# Tuning a helical minibinder against a flavin-nucleotide-binding protein

An arginine sits on one of the strands of this flavin-nucleotide-binding protein, bringing a positive charge to a site otherwise rich in hydrophobic side chains. Nearby are a helix bearing isoleucine, valine and leucine, and a loop that includes a phenylalanine, a proline and small residues. This patch was the target of a 90-residue minibinder, which a script edited one swap at a time. Each design was compared with the parent, meaning the best design up to that point.

All structures here were computed, and every verdict on binding comes from assessing those models, with nothing measured.

Target sequence: MTTQPMRYPKVQELSSEECWAKLRTMVLGRLAIAGEEHPELFPINYVVDRGTVVFRSDPGTKLAASLERARVAFEVDAFEPGTNEAWSVVIKGGLEPVLETSEIVDALALPLFPWQHGAKAFFVRIVPLELSGRQFVVADPGHWASQLMGIRPASDE

Starting binder: MSEVFEKWLAENADKFSEEQQKALKKIFEIFEAKVEKYREQHGDDDEEAVKAFAEDLIEDHVFVFSNQLKNNPDLKDALFELKSLIKAEL

Predicted structure:
């Protein structure tokens, strides 16, 4: 009787609805903005609101980019121990500042608190143009650790 | 607590446009709703936490709104007074 080989993870593409559902379960993501010399990458605390992602900003780079309606990428991922599943969601879209008083007041009702001390008086939306997500079952993590123990780095070079 | 806000608004209403007054009323309603939700989640046993949350929240709401009032120190002073009055009632 032969044992079955370890099954490769199957990747499931998430529907748009599933992507939004996943995004609602997390509070931190990574915002990527084009910079002059390098891409800029910012961790942001966010909420999902009416088909957009909303975060708070100080008057730095992220707010400046929103005034120019910069095209951005936003990514969230997680590992769910109960099911051994990993997932990721990517939004490609544009930044839009929240500037009208009534919209700012509405944004204050969101469960969105600044994680850093300091003045984050501004709200910015990520308006999606493209939304994609993937989910897969993670093979035994201890198996990967054993395989890595057998692979020696080139540390004597 | 609403009595403190309504009295302050009546004394300061002529300093704010009708649009600003509507925004202030909504901001205070949001403040009250969030404090009540926080209290429900933490219960009566944690009044110090509820007070600390409410103090942080009014600071944040006043800060956000004051940034809409560019270059008007009299309006900002009125908002600072509101913040102090609310904190004294907590």
């Amino acid at each position: 009787m032969t044992t079955q080989p370890m099954r490769y993870p199957k990747v499931q593409e998430l529907s748009s609805e599933e992507c939004w559902a996943k995004l609602r379960t997390m509070v931190l993501g990574r915002l990527a903005i084009a910079g002059e010399e390098h891409p800029e990458l910012f961790p942001i605390n966010y909420v999902v609101d009416r088909g957009t992602v909303v975060f708070r900003s100080d008057p730095g780079t992220k707010l400046a980019a929103s005034l120019e309606r910069a095209r951005v990428a936003f990514e969230v991922d997680a590992f769910e121990p109960g099911t051994n599943e990993a997932w990721s969601v990517v939004i490609k879209g544009g930044l839009e500042p929240v500037l009208e008083t009534s919209e700012i007041v509405d944004a204050l009702a969101l469960p969105l608190f600044p994680w850093q001390h300091g003045a984050k008086a501004f709200f910015v939306r990520i308006v999606p143009l493209e939304l994609s997500g993937r989910q897969f079952v993670v093979a035994d993590p201890g198996h990967w650790a054993s395989q890595l123990m057998g692979i020696r780095p080139a540390s004597d070079e | 607590m609403s009595e403190v806000f309504e009295k302050w608004l009546a004394e300061n209403a002529d300093k704010f446009s009708e649009e600003q007054q509507k925004a202030l009323k909504k901001i205070f309603e949001i403040f009250e709703a969030k404090v009540e939700k926080y209290r429900e989640q933490h219960g009566d046993d944690d009044e110090e936490a509820v007070k600390a949350f409410a103090e942080d929240l009014i600071e944040d709401h006043v800060f956000v709104f004051s940034n809409q009032l560019k270059n008007n120190p009299d309006l900002k002073d009125a908002l600072f007074e509101l913040k102090s009055l609310i904190k004294a009632e907590l």

In the starting model, the binder's second helix laid Lys26, Ile27, Ile30 and Lys34 along the target's Val105 to Leu110 stretch. Its third helix supplied Leu57, Phe63, Val64, Asn67 and Gln68, along with Asp60, which paired with that arginine, the target's Arg56.

## Asp60Lys

Engineered into the parent, Asp60Lys sharply loosened predicted binding. The binder's Asp60 had formed a salt bridge with the target's Arg56, and with lysine in its place the complex could no longer be modelled reliably. There were thus no trustworthy new contacts to inspect, but the chemistry suggests a cause: the swap removed an attraction and set one positive charge opposite another. The aspartate stayed.

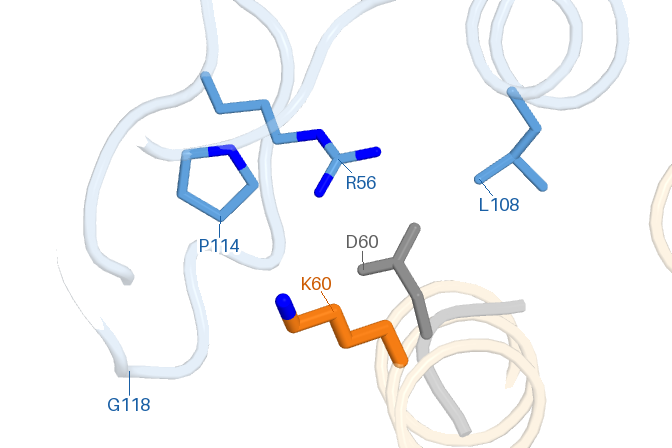
Asp60Lys, with the old side chain in gray, the new one in orange, and the target's Arg56, Leu108, Pro114 and Gly118 in blue. Each close-up shows one of several predicted models, with close polar atoms joined by dashes; the text counts only contacts that most of the models share.

## Lys26Ile

Lys26Ile, in the binder's second helix, strongly disfavored binding in the model. Lysine had rested against the target's Val105, and isoleucine did the same, so the contacts don't explain the drop. Pairing a hydrophobic residue with a valine looks reasonable, but a short, branched side chain may be a poor substitute for a flexible one with a water-friendly tip. The swap was dropped.

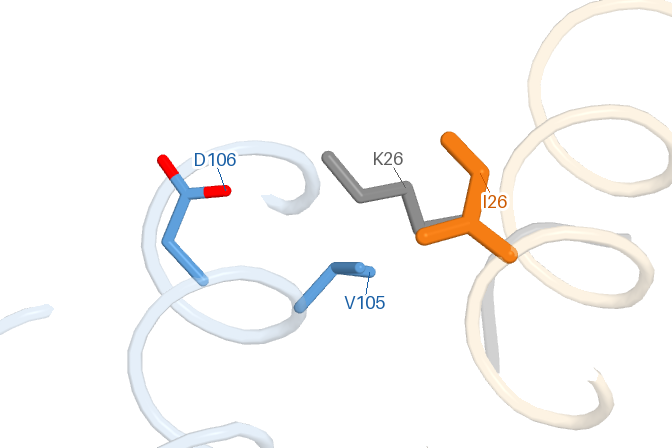
Lys26Ile beside the target's Val105 and Asp106.

## Val64Ala

Set against the parent, Val64Ala was predicted to bind far worse. Valine, on the binder's third helix, had nestled against the target's Leu108, whereas alanine only grazed Leu108, Arg56 and Ala121. The binder's Ile30 also lost touch with Leu108. Trimming valine to a single methyl group probably left a gap in the hydrophobic middle of the interface, so valine was retained.

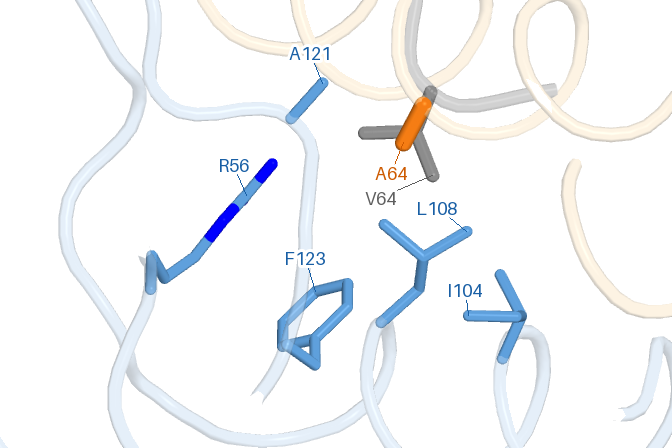
Val64Ala among the target's Arg56, Ile104, Leu108, Ala121 and Phe123.

## Ile27Ala

With Ile27Ala, predicted binding held steady. The binder's Ile27 had leaned on the target's Val105 and Leu108, and alanine hardly reached either. Ile30 again lost its contact with Leu108, but this time the binder's Phe65 picked up both Val105 and Leu108. That substitute hydrophobic contact may be why the smaller residue was tolerated. With no gain to show, the swap was not carried forward.

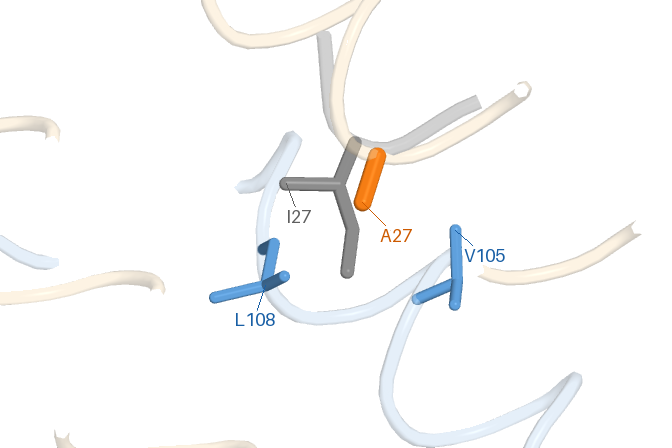
Ile27Ala facing the target's Val105 and Leu108.

## Val64Phe

Introducing Val64Phe greatly weakened the computed binding. Where the binder's valine had met the target's Leu108, the phenylalanine ring also reached Arg56, Ile104, Ala121, Phe122 and Phe123. Touching more of the target did not make a better design. Taken with the alanine result, this suggests a space of limited size, in which a ring may crowd its neighbors or disturb the seating of the helix. The parent kept its valine.

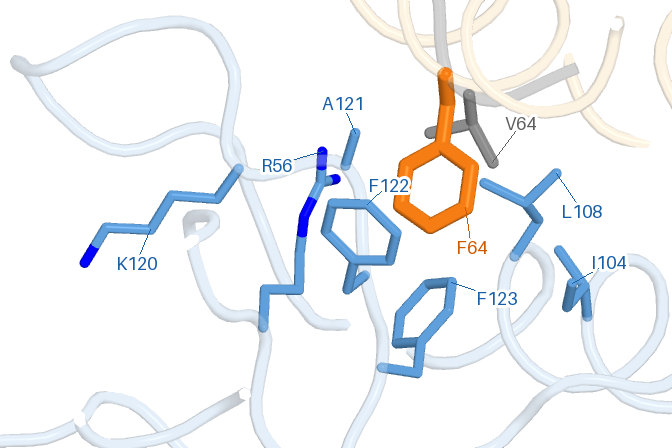
Val64Phe surrounded by the target's Arg56, Ile104, Leu108 and Lys120 through Phe123.

## Lys26Glu

Lys26Glu had a neutral influence on predicted binding. The binder's glutamate lay against the target's Val105 just as lysine had, despite the opposite charge. The sign of the charge therefore seemed to matter little here. What the two residues share, and isoleucine lacks, is a flexible hydrocarbon stem that can touch valine while a polar end stays in water. Lysine remained in the parent.

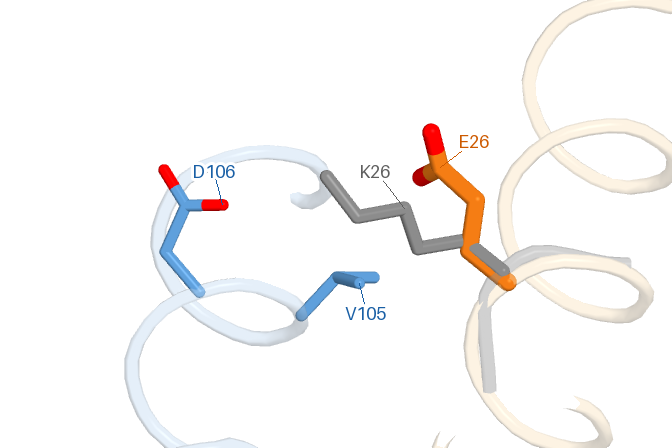
Lys26Glu next to the target's Val105 and Asp106.

## Lys26Trp

Compared with the parent, Lys26Trp came out far worse in the prediction. The binder's lysine had contacted the target's Val105, but the tryptophan design settled into no dependable arrangement with the target. Any explanation is tentative, though the pattern was consistent: position 26 accepted two flexible, charged residues and fared badly with two stiffer, hydrophobic ones. Tryptophan was discarded.

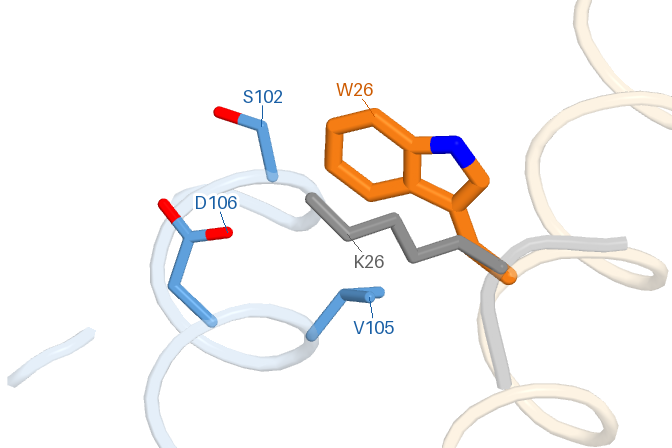
Lys26Trp, laid onto the parent's pose, near the target's Ser102, Val105 and Asp106.

## Val64Leu

Modelled binding deteriorated steeply with Val64Leu. In place of the binder valine's contact with the target's Leu108, there was only a complex too uncertain to interpret. Leucine is just one carbon larger than valine, but it branches farther from the backbone and so occupies a different space. Since alanine, leucine and phenylalanine all did badly, this position probably depends on shape as well as on hydrophobicity. Valine stayed.

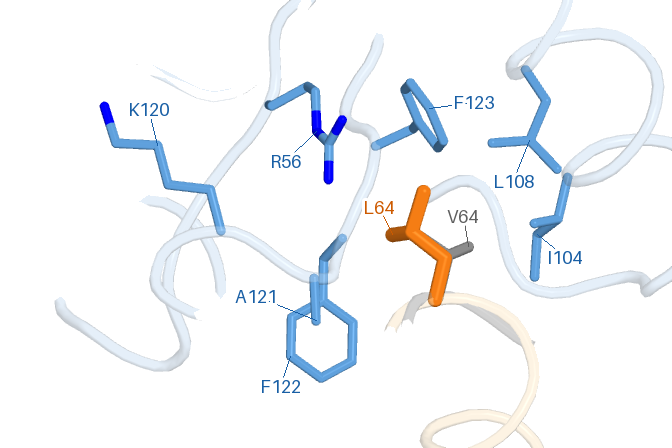
Val64Leu with the target's Arg56, Ile104, Leu108 and Lys120 through Phe123.

## Phe63Tyr

Built into the parent, Phe63Tyr preserved predicted binding. Both rings, projecting from the binder's third helix, lay over Ala119 and Ala121 in the target's loop. Small residues like these can let an aromatic ring approach closely, and tyrosine's added hydroxyl apparently neither obstructed that nor found a partner. The parent continued with phenylalanine.

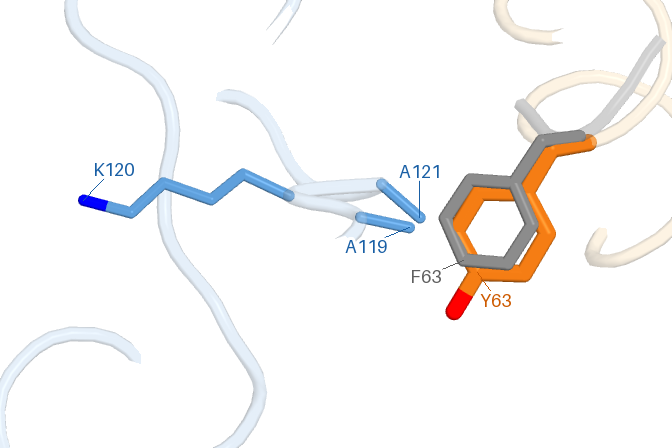
Phe63Tyr against the target's Ala119, Lys120 and Ala121.

## Gln68His

Gln68His, farther along the binder's third helix, favored binding in the model. Glutamine had contacted the target's Ile104. Histidine kept that contact and also settled against Thr101, forming a hydrogen bond with it. The imidazole ring plausibly suits this mixed surface because it offers a flat face for packing and nitrogens for hydrogen bonding. This design became the new parent.

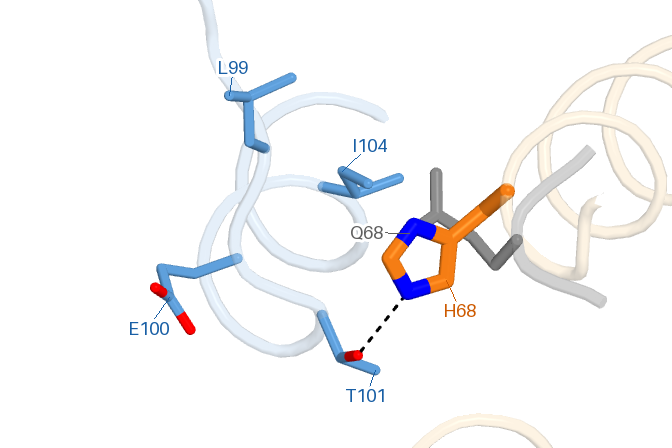
Gln68His near the target's Leu99, Glu100, Thr101 and Ile104.

## Leu24Val

Relative to the new parent, Leu24Val was predicted to be about equivalent. The position lies on the binder's second helix, and neither leucine nor valine made a lasting contact with the target. The same two residues had behaved very differently at position 64, presumably because that side chain had to fit the target's surface. Leucine was left in place.

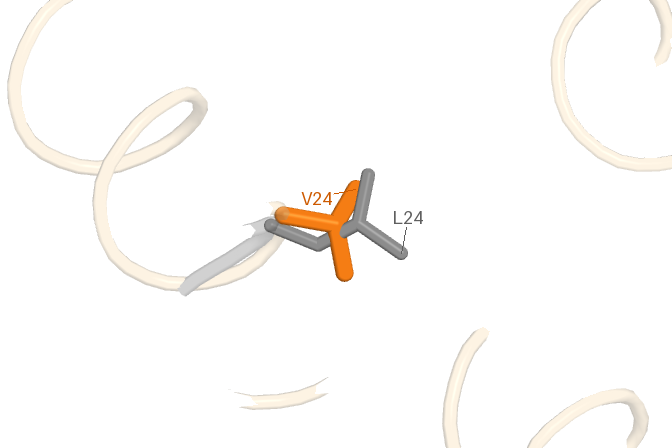
Leu24Val, with no target residue close enough to be drawn.

## Lys34His

With Lys34His, predicted binding improved over the parent. The binder's lysine had hydrogen-bonded to the target's backbone at Leu108 and Leu110 while resting on Ala109 and Phe113. Histidine kept all of this except the bond to Leu110, so the contacts alone don't account for the gain. Perhaps a compact ring sits better by Phe113, or gives up less freedom on binding than a long lysine. The design, now carrying His34 and His68, became the parent.

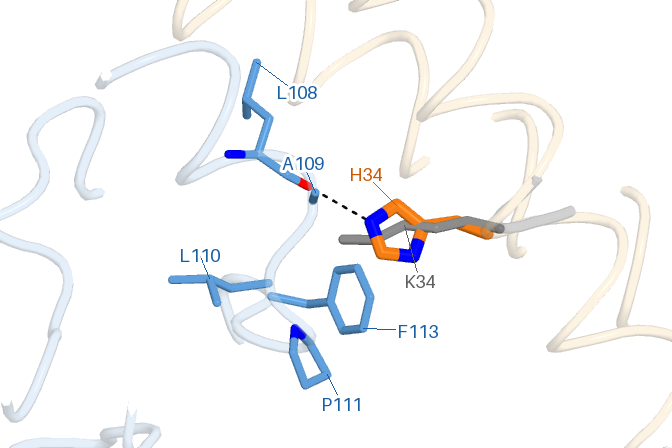
Lys34His beside the target's Leu108, Ala109, Leu110, Pro111 and Phe113.

## His61Trp

Placed in this parent, His61Trp loosened modelled binding by a wide margin. His61, on the binder's third helix, had touched the target's Leu108, and tryptophan did too. Elsewhere, the binder's His68 gained the target's Phe122, while Ile30 lost Leu108. The larger ring may have nudged the helices out of their fit, although the Ile30 loss is a weak explanation by itself, having also appeared in the neutral Ile27Ala design. Histidine was kept.

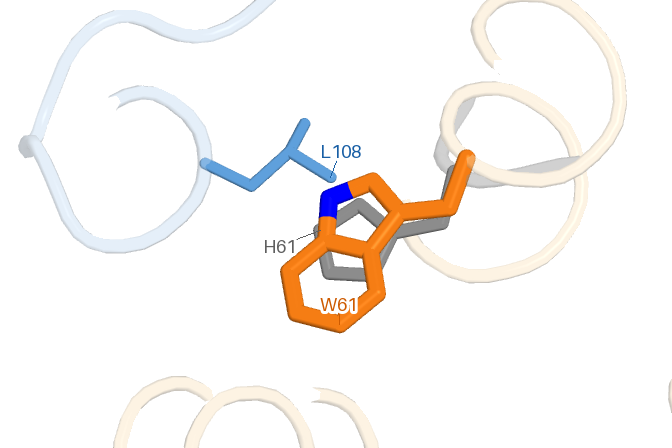
His61Trp next to the target's Leu108.

## Asp60His

Asp60His disfavored predicted binding. In the parent, the binder's aspartate both paired with the target's Arg56 and touched Pro114. Histidine remained in contact with both, but the salt bridge was gone. Removing the negative charge here cost less than reversing it had in the earlier parent, which fits the inference that Arg56 is best served by an acidic partner. Aspartate stayed.

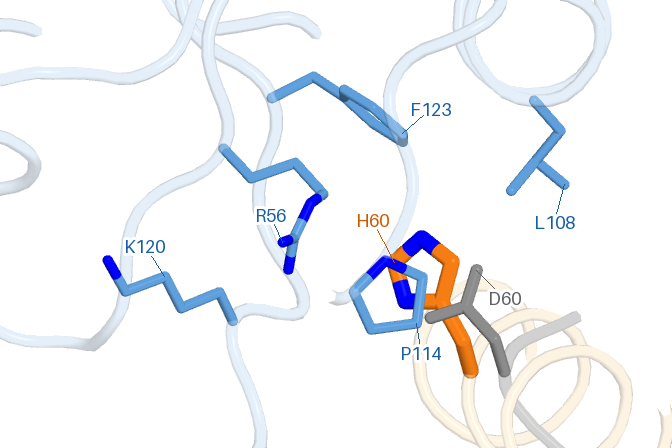
Asp60His with the target's Arg56, Leu108, Pro114, Lys120 and Phe123.

## Ile27Gln

Against the parent, Ile27Gln was computed to bind worse. The binder's isoleucine had sat against the target's Val105 and Leu108, which glutamine only brushed. His68 gained a contact with the target's Phe122, but Phe65 did not step in as it had with alanine. A polar amide may be harder to accommodate by this hydrophobic patch than a small methyl group, though the two swaps were tested in different parents. Isoleucine was retained.

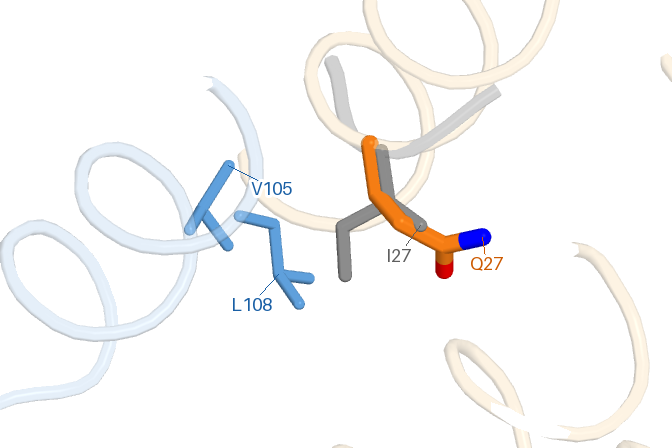
Ile27Gln facing the target's Val105 and Leu108.

## The resulting design

The best design overall was Gln68His + Lys34His. It was predicted to bind far better than the starting binder, and its interface was modelled with confidence.

Final binder: MSEVFEKWLAENADKFSEEQQKALKKIFEIFEAHVEKYREQHGDDDEEAVKAFAEDLIEDHVFVFSNHLKNNPDLKDALFELKSLIKAEL

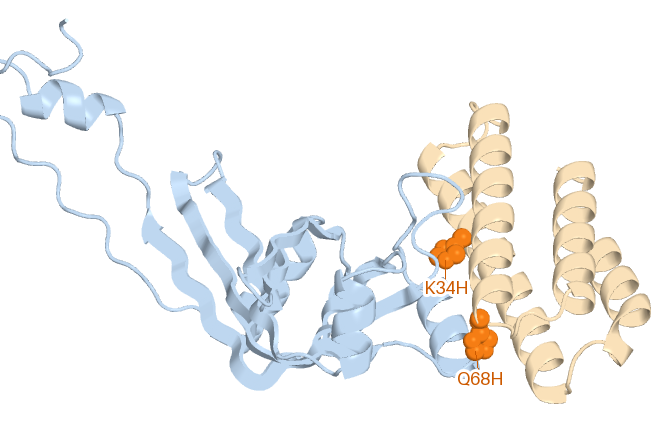
The whole final complex, with the target in pale blue, the binder in pale orange, and the side chains that differ from the start as orange spheres.

## What this target wants from a binder

The predictions favor a closely fitted hydrophobic center around the target's Leu108, which the binder's Ile27, Ile30, His61 and Val64 met in the final model. Position 64 was the most demanding about shape, preferring valine to both smaller and larger residues. Position 27 was best left nonpolar, with isoleucine or alanine, and position 61 did better with histidine than with bulky tryptophan.

Around that center, the models favor an aspartate at binder position 60 to pair with the target's Arg56. They also favor histidines that combine packing with a hydrogen bond, at 68 by the target's Thr101 and Ile104, and at 34 by the Leu108 backbone and Phe113. Position 63 took either phenylalanine or tyrosine over the target's loop alanines, and position 26 took a flexible residue of either charge. The binder's Phe53 and Leu57 against the target's Phe113, and its Asp56 hydrogen-bonded to His117, also contributed contacts but were never varied.

On this computed evidence, the things to avoid are losing or reversing the charge at 60, resizing 64, a polar amide at 27, tryptophan at 61, and stiff hydrophobic residues at 26.